# Side-chain requirements for a minibinder against a DUF3006 domain

The target, a DUF3006 domain-containing protein from Bacillota, presents a surface on which nonpolar side chains lie among numerous carboxylates. A binder must cover the former without stripping the latter of water and leaving them unpaired. The candidates examined here descend from a helical minibinder of 91 residues. All structures and binding outcomes come from computation, and none has been measured.

Target sequence: MKAVIDRWEGEYAVLDIQGKIANIKKDQIPPDAREGDVLVKKHGQWMVDRKSSEKIKQETDHLADELWED

Starting binder: SEKMAKVRAEFQIKVLKRLAKEYKGRNAYNSKLFAKKAKHVQELYNAGIYAIPRSEVLYGAGGPLGALAILDFLRLMKEERDKYLAEEAAQ

In the starting model, binder helix 4 lies along the target's helical stretch from Glu59 to Leu67. Binder helices 1 and 3 meet the target's Trp68, while helix 2 and the start of helix 4 approach the strand bearing its Asp6. Each candidate is made from, and compared with, the best design so far, termed the incumbent.

## The Trp68 region and the adjoining helix

The first candidate carries Arg8Tyr in binder helix 1, where the arginine packs on the target's Trp68 and forms a salt bridge with its Asp70. With this replacement, the binder is predicted to grip the target about as well, and the incumbent stays. The tyrosine rests on the target's Leu67 instead, and binder Val57 reaches Trp68. New packing plausibly offsets the lost charge pair.

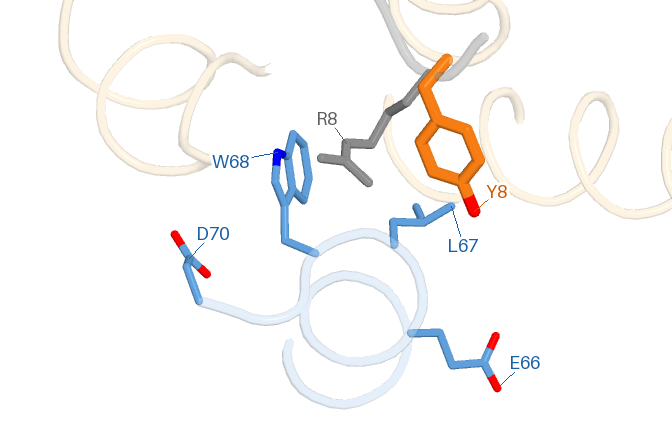
Arg8Tyr near the target's Leu67, Trp68 and Asp70, with the old side chain in gray, the new one in orange and target residues in blue. Each close-up shows one of several predicted models, with close polar atoms joined by dashes; some don't hold up in repeat predictions, and the text doesn't count them.

Arg8Pro + Leu71Gly alters the same arginine together with a helix 4 leucine that packs on the target's Glu59 and Thr60. Relative to the incumbent, this candidate is predicted to bind worse. Neither new residue keeps a steady contact, and binder Arg75 loses its salt bridge to the target's Glu59. Proline and glycine also tend to destabilize helices, so either could be responsible.

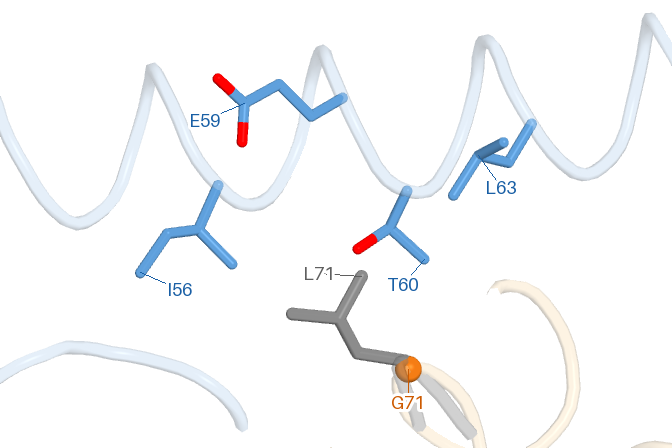
Leu71Gly beside the target's Ile56, Glu59, Thr60 and Leu63.

Arg54Glu reverses a charge in binder helix 3, where the arginine lies against the target's Ala64 and Trp68 and pairs with its Asp65. Introducing it is expected to lower binding. The glutamate touches only the target's Leu67, and the backbone hydrogen bond from binder Ile52 to Trp68 disappears. A carboxylate seems poorly suited to this acidic neighbourhood.

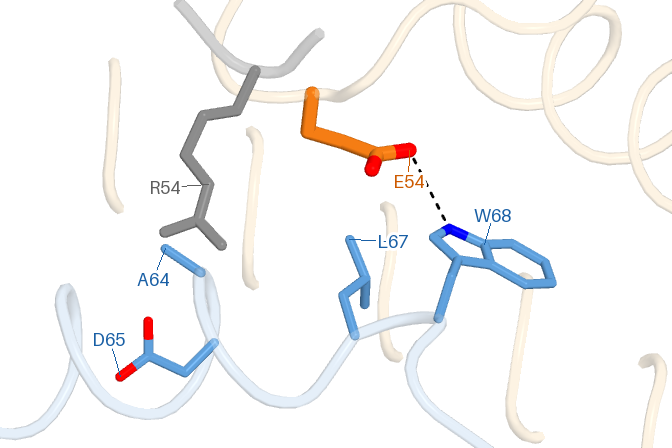
Arg54Glu with the target's Ala64, Asp65, Leu67 and Trp68.

In Tyr29Gln + Leu74Val, the original helix 2 tyrosine packs on the target's Arg7, and the helix 4 leucine on its Thr60, Leu63, Ala64 and Leu67. With both replaced, the modelled grip weakens. The glutamine hydrogen-bonds to Arg7, but the shorter valine misses Thr60, and binder Asn30 releases the target's Asp6. Reduced packing is a plausible cause, although the two effects cannot be separated.

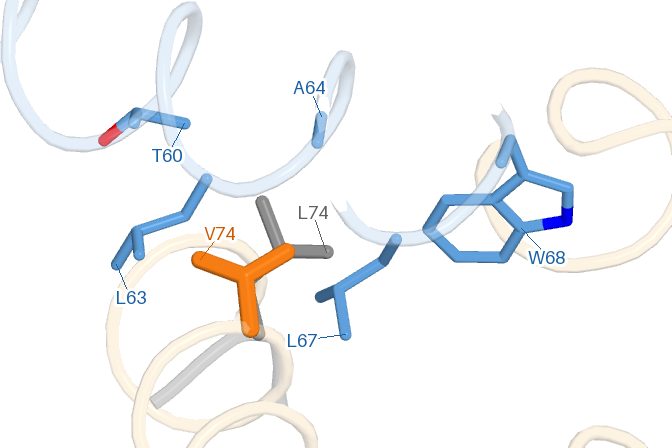
Leu74Val among the target's Thr60, Leu63, Ala64 and Leu67.

## The strand face around Asp6

Arg26Met + Ala67Arg replaces a loop arginine that grazes the target's Ile21 and a helix 4 alanine whose backbone hydrogen-bonds to its Asp6. Relative to the incumbent, this candidate is predicted to bind less well. The methionine remains peripheral, while the new arginine packs on the target's Gly36 and Ile56 and the bonds to Asp6 are lost. Its bulk may prevent the backbone's close approach.

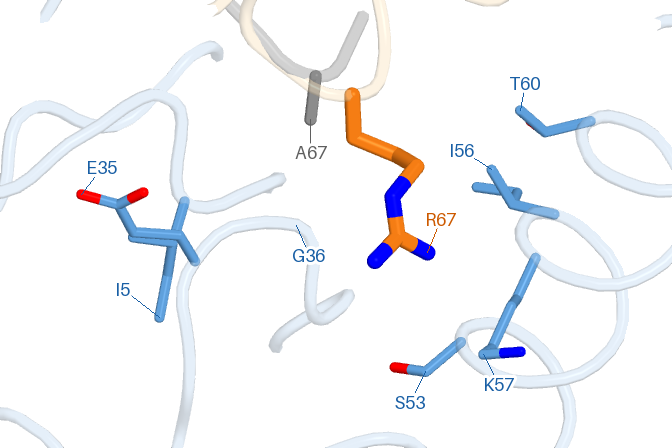
Ala67Arg near the target's Glu35, Gly36 and Ile56.

Gly66Ser adds a side chain in the loop before binder helix 4, where the glycine scarcely meets the target's Asp6. Introducing it is predicted to raise binding, and this candidate becomes the incumbent. The serine packs against Asp6 and hydrogen-bonds to it. Binder Ala67 exchanges its own bonds to Asp6 for packing on the target's Gly36, and binder Arg26 pairs with the target's Asp16. A small hydroxyl-bearing residue appears well matched to the nearby carboxylate.

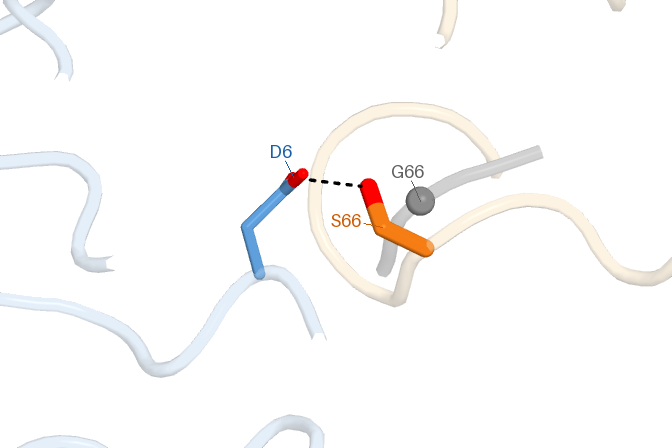
Gly66Ser beside the target's Asp6.

Tyr29Leu removes the aromatic ring that rests on the target's Arg7. With leucine here, the predicted grip is about the same, and the tyrosine is retained. Leucine also packs on Arg7, which suggests that nonpolar contact suffices without the ring or its hydroxyl.

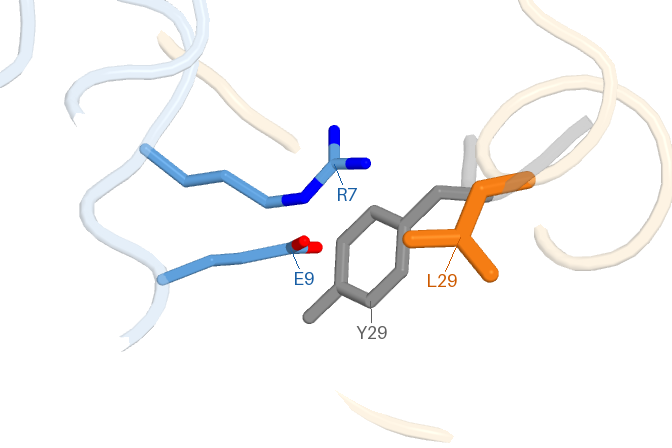
Tyr29Leu with the target's Arg7 and Glu9.

Arg26Gln + Ser66Arg changes the binder loop residues that now engage the target's Asp16 and Asp6, respectively. Compared with the incumbent, it is expected to bind worse. The glutamine only brushes the target's Gly19 and Ile21. Arg66 gains a salt bridge to the target's Glu35 and still packs on Asp6, but without the hydrogen bond. The new charge pair apparently fails to repay the combined losses.

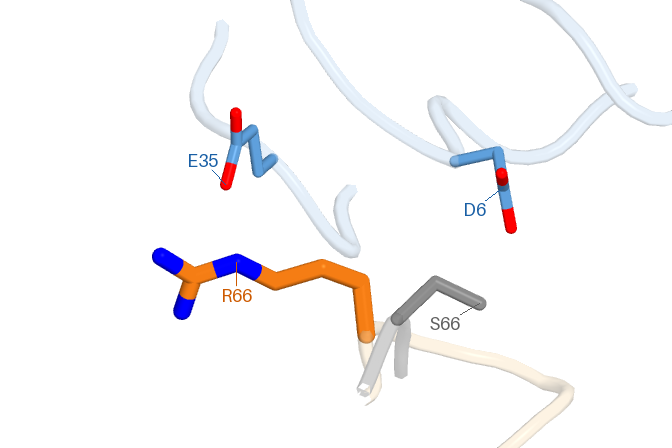
Ser66Arg with the target's Asp6 and Glu35.

## Helix 4 and its flanking contacts

Leu71His + Arg81Lys acts on binder helix 4, where the leucine packs on the target's Glu59 and the arginine pairs with its Glu66 while lying against its Leu67. Introducing both is expected to reduce binding. The histidine hydrogen-bonds to Glu59 and touches the target's Ile56 and Thr60, but binder Arg75 loses its bridge to Glu59. The lysine keeps Leu67 yet bonds to the backbone of Glu66 instead of its carboxylate. The lost salt bridges may outweigh the new hydrogen bonds.

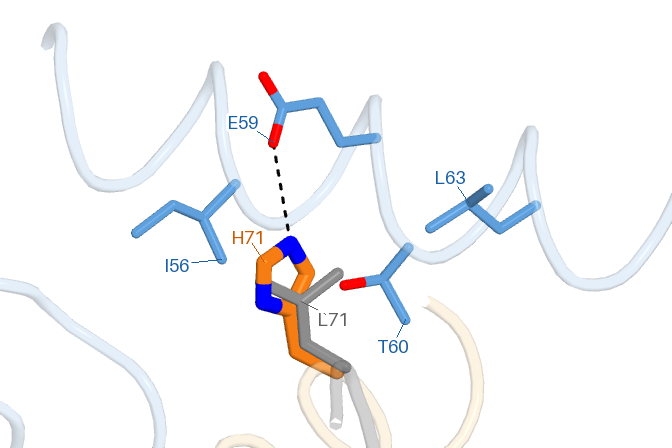
Leu71His among the target's Ile56, Glu59, Thr60 and Leu63.

Asn27Leu + Leu71Phe replaces a loop asparagine resting on the target's Ile21, along with the leucine on its Glu59. With these replacements, the computed grip is weaker. Leu27 extends to the target's Asp6 and Asp16, and Phe71 shifts to its Thr60 and Leu63. Further away, binder Arg54 loses the target's Asp65 and binder Ile52 its bond to Trp68. Nonpolar contact with carboxylates may be costly, or the ring may displace the helix.

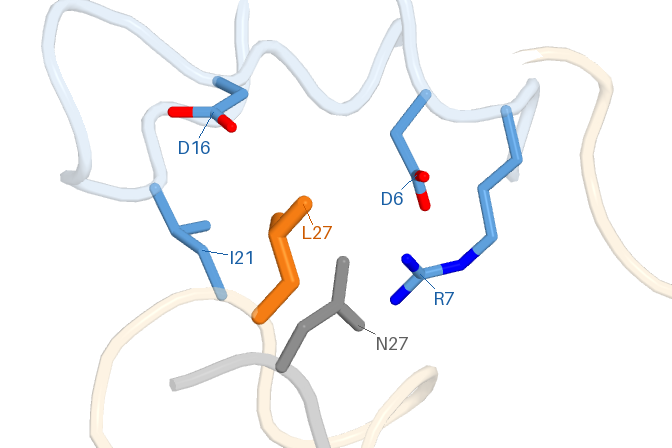
Asn27Leu near the target's Asp6, Asp16 and Ile21.

Arg8Val + Ser66Val places valine at both ends of the interface. In the incumbent, the arginine engages the target's Trp68, Asp70 and Leu67 backbone, and the serine bonds to its Asp6. By comparison, the candidate is predicted to bind more weakly. Val8 has no lasting contact, and Val66 touches Asp6 but lacks a hydroxyl to offer it. Either loss could explain the result.

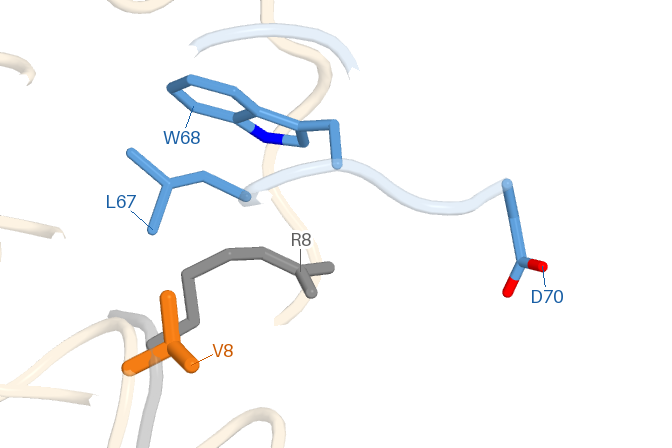
Arg8Val near the target's Leu67, Trp68 and Asp70.

Leu68Val shortens a helix 4 side chain that packs on the target's Val4 and Asp16. Introducing it is predicted to lower binding. Valine keeps Val4 but falls short of Asp16, with no other contact changing. Leucine's reach seems to matter, although valine's lower helix propensity may also contribute.

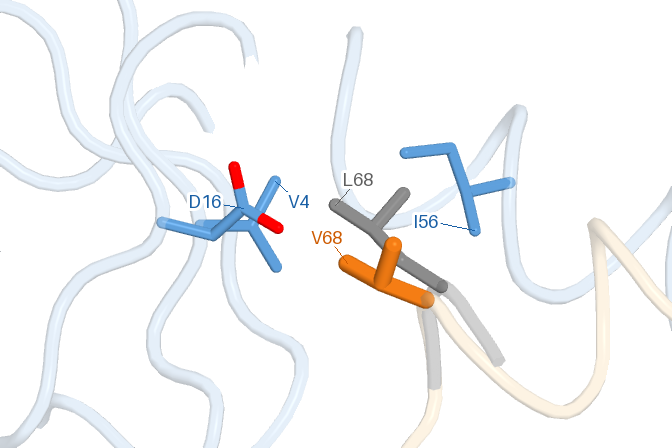
Leu68Val with the target's Val4, Asp16 and Ile56.

## The borders of the nonpolar patch

Arg54Leu removes the charge from the binder residue that packs on the target's Ala64 and Trp68 and pairs with its Asp65. With leucine, the binder is expected to grip less well. The packing on Ala64 and Trp68 survives, but the salt bridge is gone, and binder Met77 leaves the target's Leu67. Together with the glutamate result, this suggests that the positive charge itself contributes.

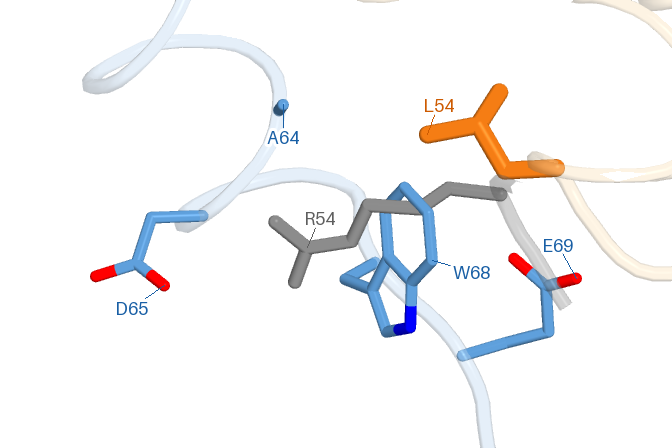
Arg54Leu beside the target's Ala64, Asp65 and Trp68.

Gln12Met + Asn30Gln changes a helix 1 glutamine at the fringe of the target's Trp68 and a helix 2 asparagine hydrogen-bonded to its Asp6. Relative to the incumbent, this candidate is predicted to bind better, and both replacements are carried forward. Methionine packs on Trp68, while the longer amide preserves the bond to Asp6. Fuller coverage of the indole is a plausible reason, but neither replacement is tested alone.

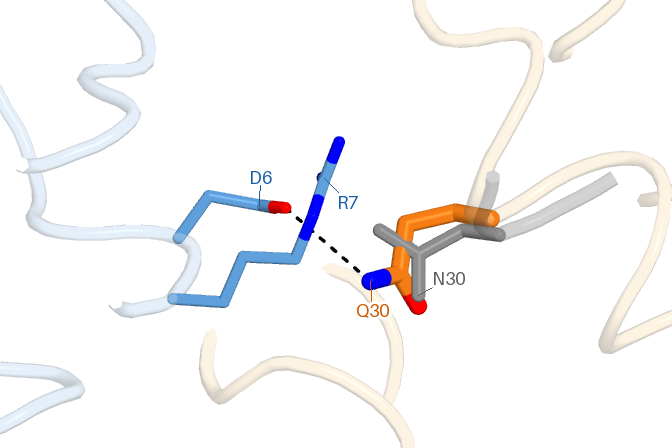
Asn30Gln with the target's Asp6 and Arg7.

Ser66Arg + Leu71Asn replaces the serine bonded to the target's Asp6 and the leucine now packed on its Ile56 and Glu59. Introducing them is predicted to lower binding sharply. Arg66 again pairs with the target's Glu35, but both it and binder Gln30 lack hydrogen bonds to Asp6. Asn71 bonds to the target's Thr60 and gives up the leucine's packing. Simultaneous damage to polar and nonpolar contacts may account for the large decline.

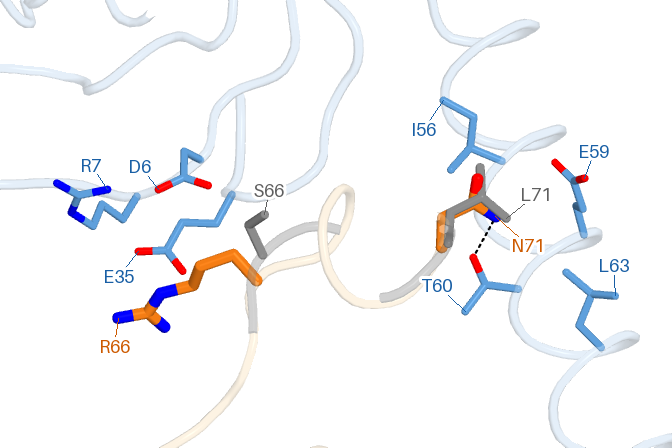
Ser66Arg + Leu71Asn with the target's Asp6, Glu35, Ile56, Glu59 and Thr60.

In Arg26Gln + Leu74Ile, the original arginine by now only skims the target's Gly19 and Ile21, whereas the leucine spans its Thr60, Leu63, Ala64 and Leu67. With this pair, the modelled grip weakens. The glutamine stays marginal. Isoleucine, like valine earlier, misses Thr60, and binder Lys78 again loses its bridge to the target's Glu66. The recurrence suggests that β-branching fits position 74 poorly, though both tests include another replacement.

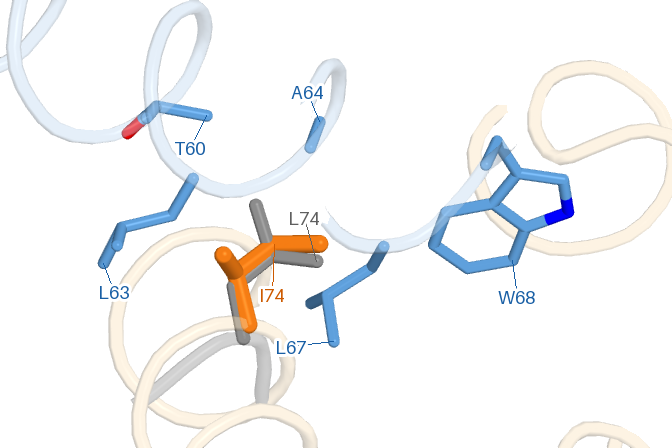
Leu74Ile among the target's Thr60, Leu63, Ala64 and Leu67.

Arg54Tyr + Pro64Arg replaces the binder's partner for the target's Ala64, Asp65 and Trp68, and a loop proline with no steady contact. Relative to the incumbent, it is expected to bind worse. Arg64 hardly reaches the target's Glu35. The tyrosine packs on the target's Leu67 and Trp68 without pairing with Asp65, and binder Arg8 and Met12 lose Trp68. The ring may crowd out these neighbours, while the missing salt bridge echoes the other replacements at position 54.

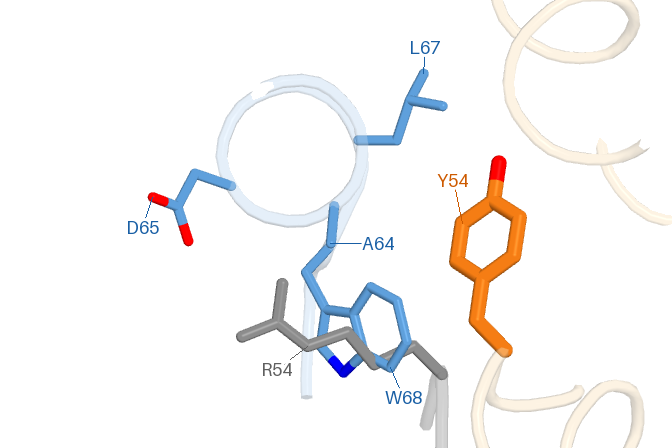
Arg54Tyr with the target's Ala64, Asp65, Leu67 and Trp68.

Lys78Met replaces a helix 4 lysine that packs on the target's Leu63 and pairs with its Glu66. Introducing it is expected to leave binding about unchanged, and the incumbent stands. Methionine lies against the target's Leu63, Glu66 and Leu67, and binder Asp82 no longer sits close to the like-charged Glu66. Broader packing and less repulsion may balance the lost bridge.

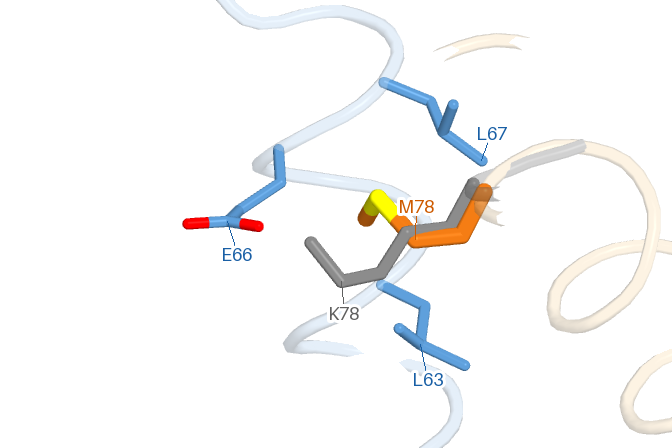
Lys78Met beside the target's Leu63, Glu66 and Leu67.

## The assembled interface

The best design overall carries Gln12Met + Asn30Gln + Gly66Ser. It is predicted to bind far better than the starting binder, and its interface is modelled with confidence.

Final binder: SEKMAKVRAEFMIKVLKRLAKEYKGRNAYQSKLFAKKAKHVQELYNAGIYAIPRSEVLYGAGGPLSALAILDFLRLMKEERDKYLAEEAAQ

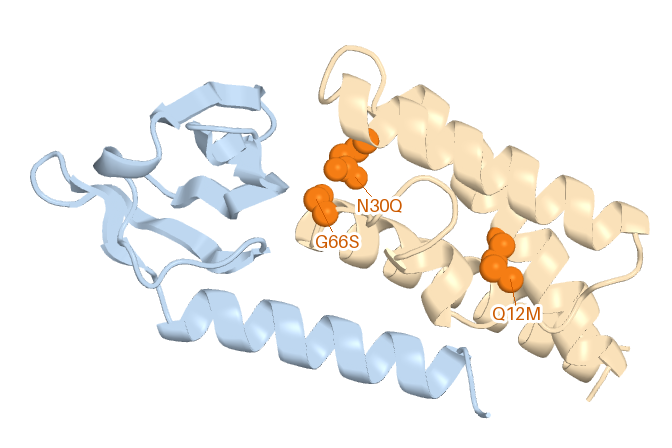
The final complex, with the target in pale blue, the binder in pale orange and side chains that differ from the start as orange spheres.

The predictions favor a nonpolar face on binder helix 4, with Leu68 against the target's Val4 and Asp16, Leu71 against its Ile56 and Glu59, and Leu74 and Met77 on the patch around its Leu67. Shorter or β-branched substitutes fare worse at positions 68 and 74, as does every candidate that replaces Leu71, although only position 68 is tested alone.

Around this core, the models favor small hydrogen-bonding groups for the target's Asp6, supplied by binder Ser66, Gln30 and Asn27, and packing on its Trp68 from binder Arg8, Met12 and Arg54. Arginine is preferred at position 54, where it also pairs with the target's Asp65, and binder Arg75 and Arg81 similarly meet the target's Glu59 and Glu66. Binder positions 8, 29 and 78 appear more permissive, accepting tyrosine, leucine and methionine, respectively. The predictions argue against acidic or neutral residues at position 54 and, more tentatively, against bulk at positions 66 and 67 that costs hydrogen bonds to the target's Asp6.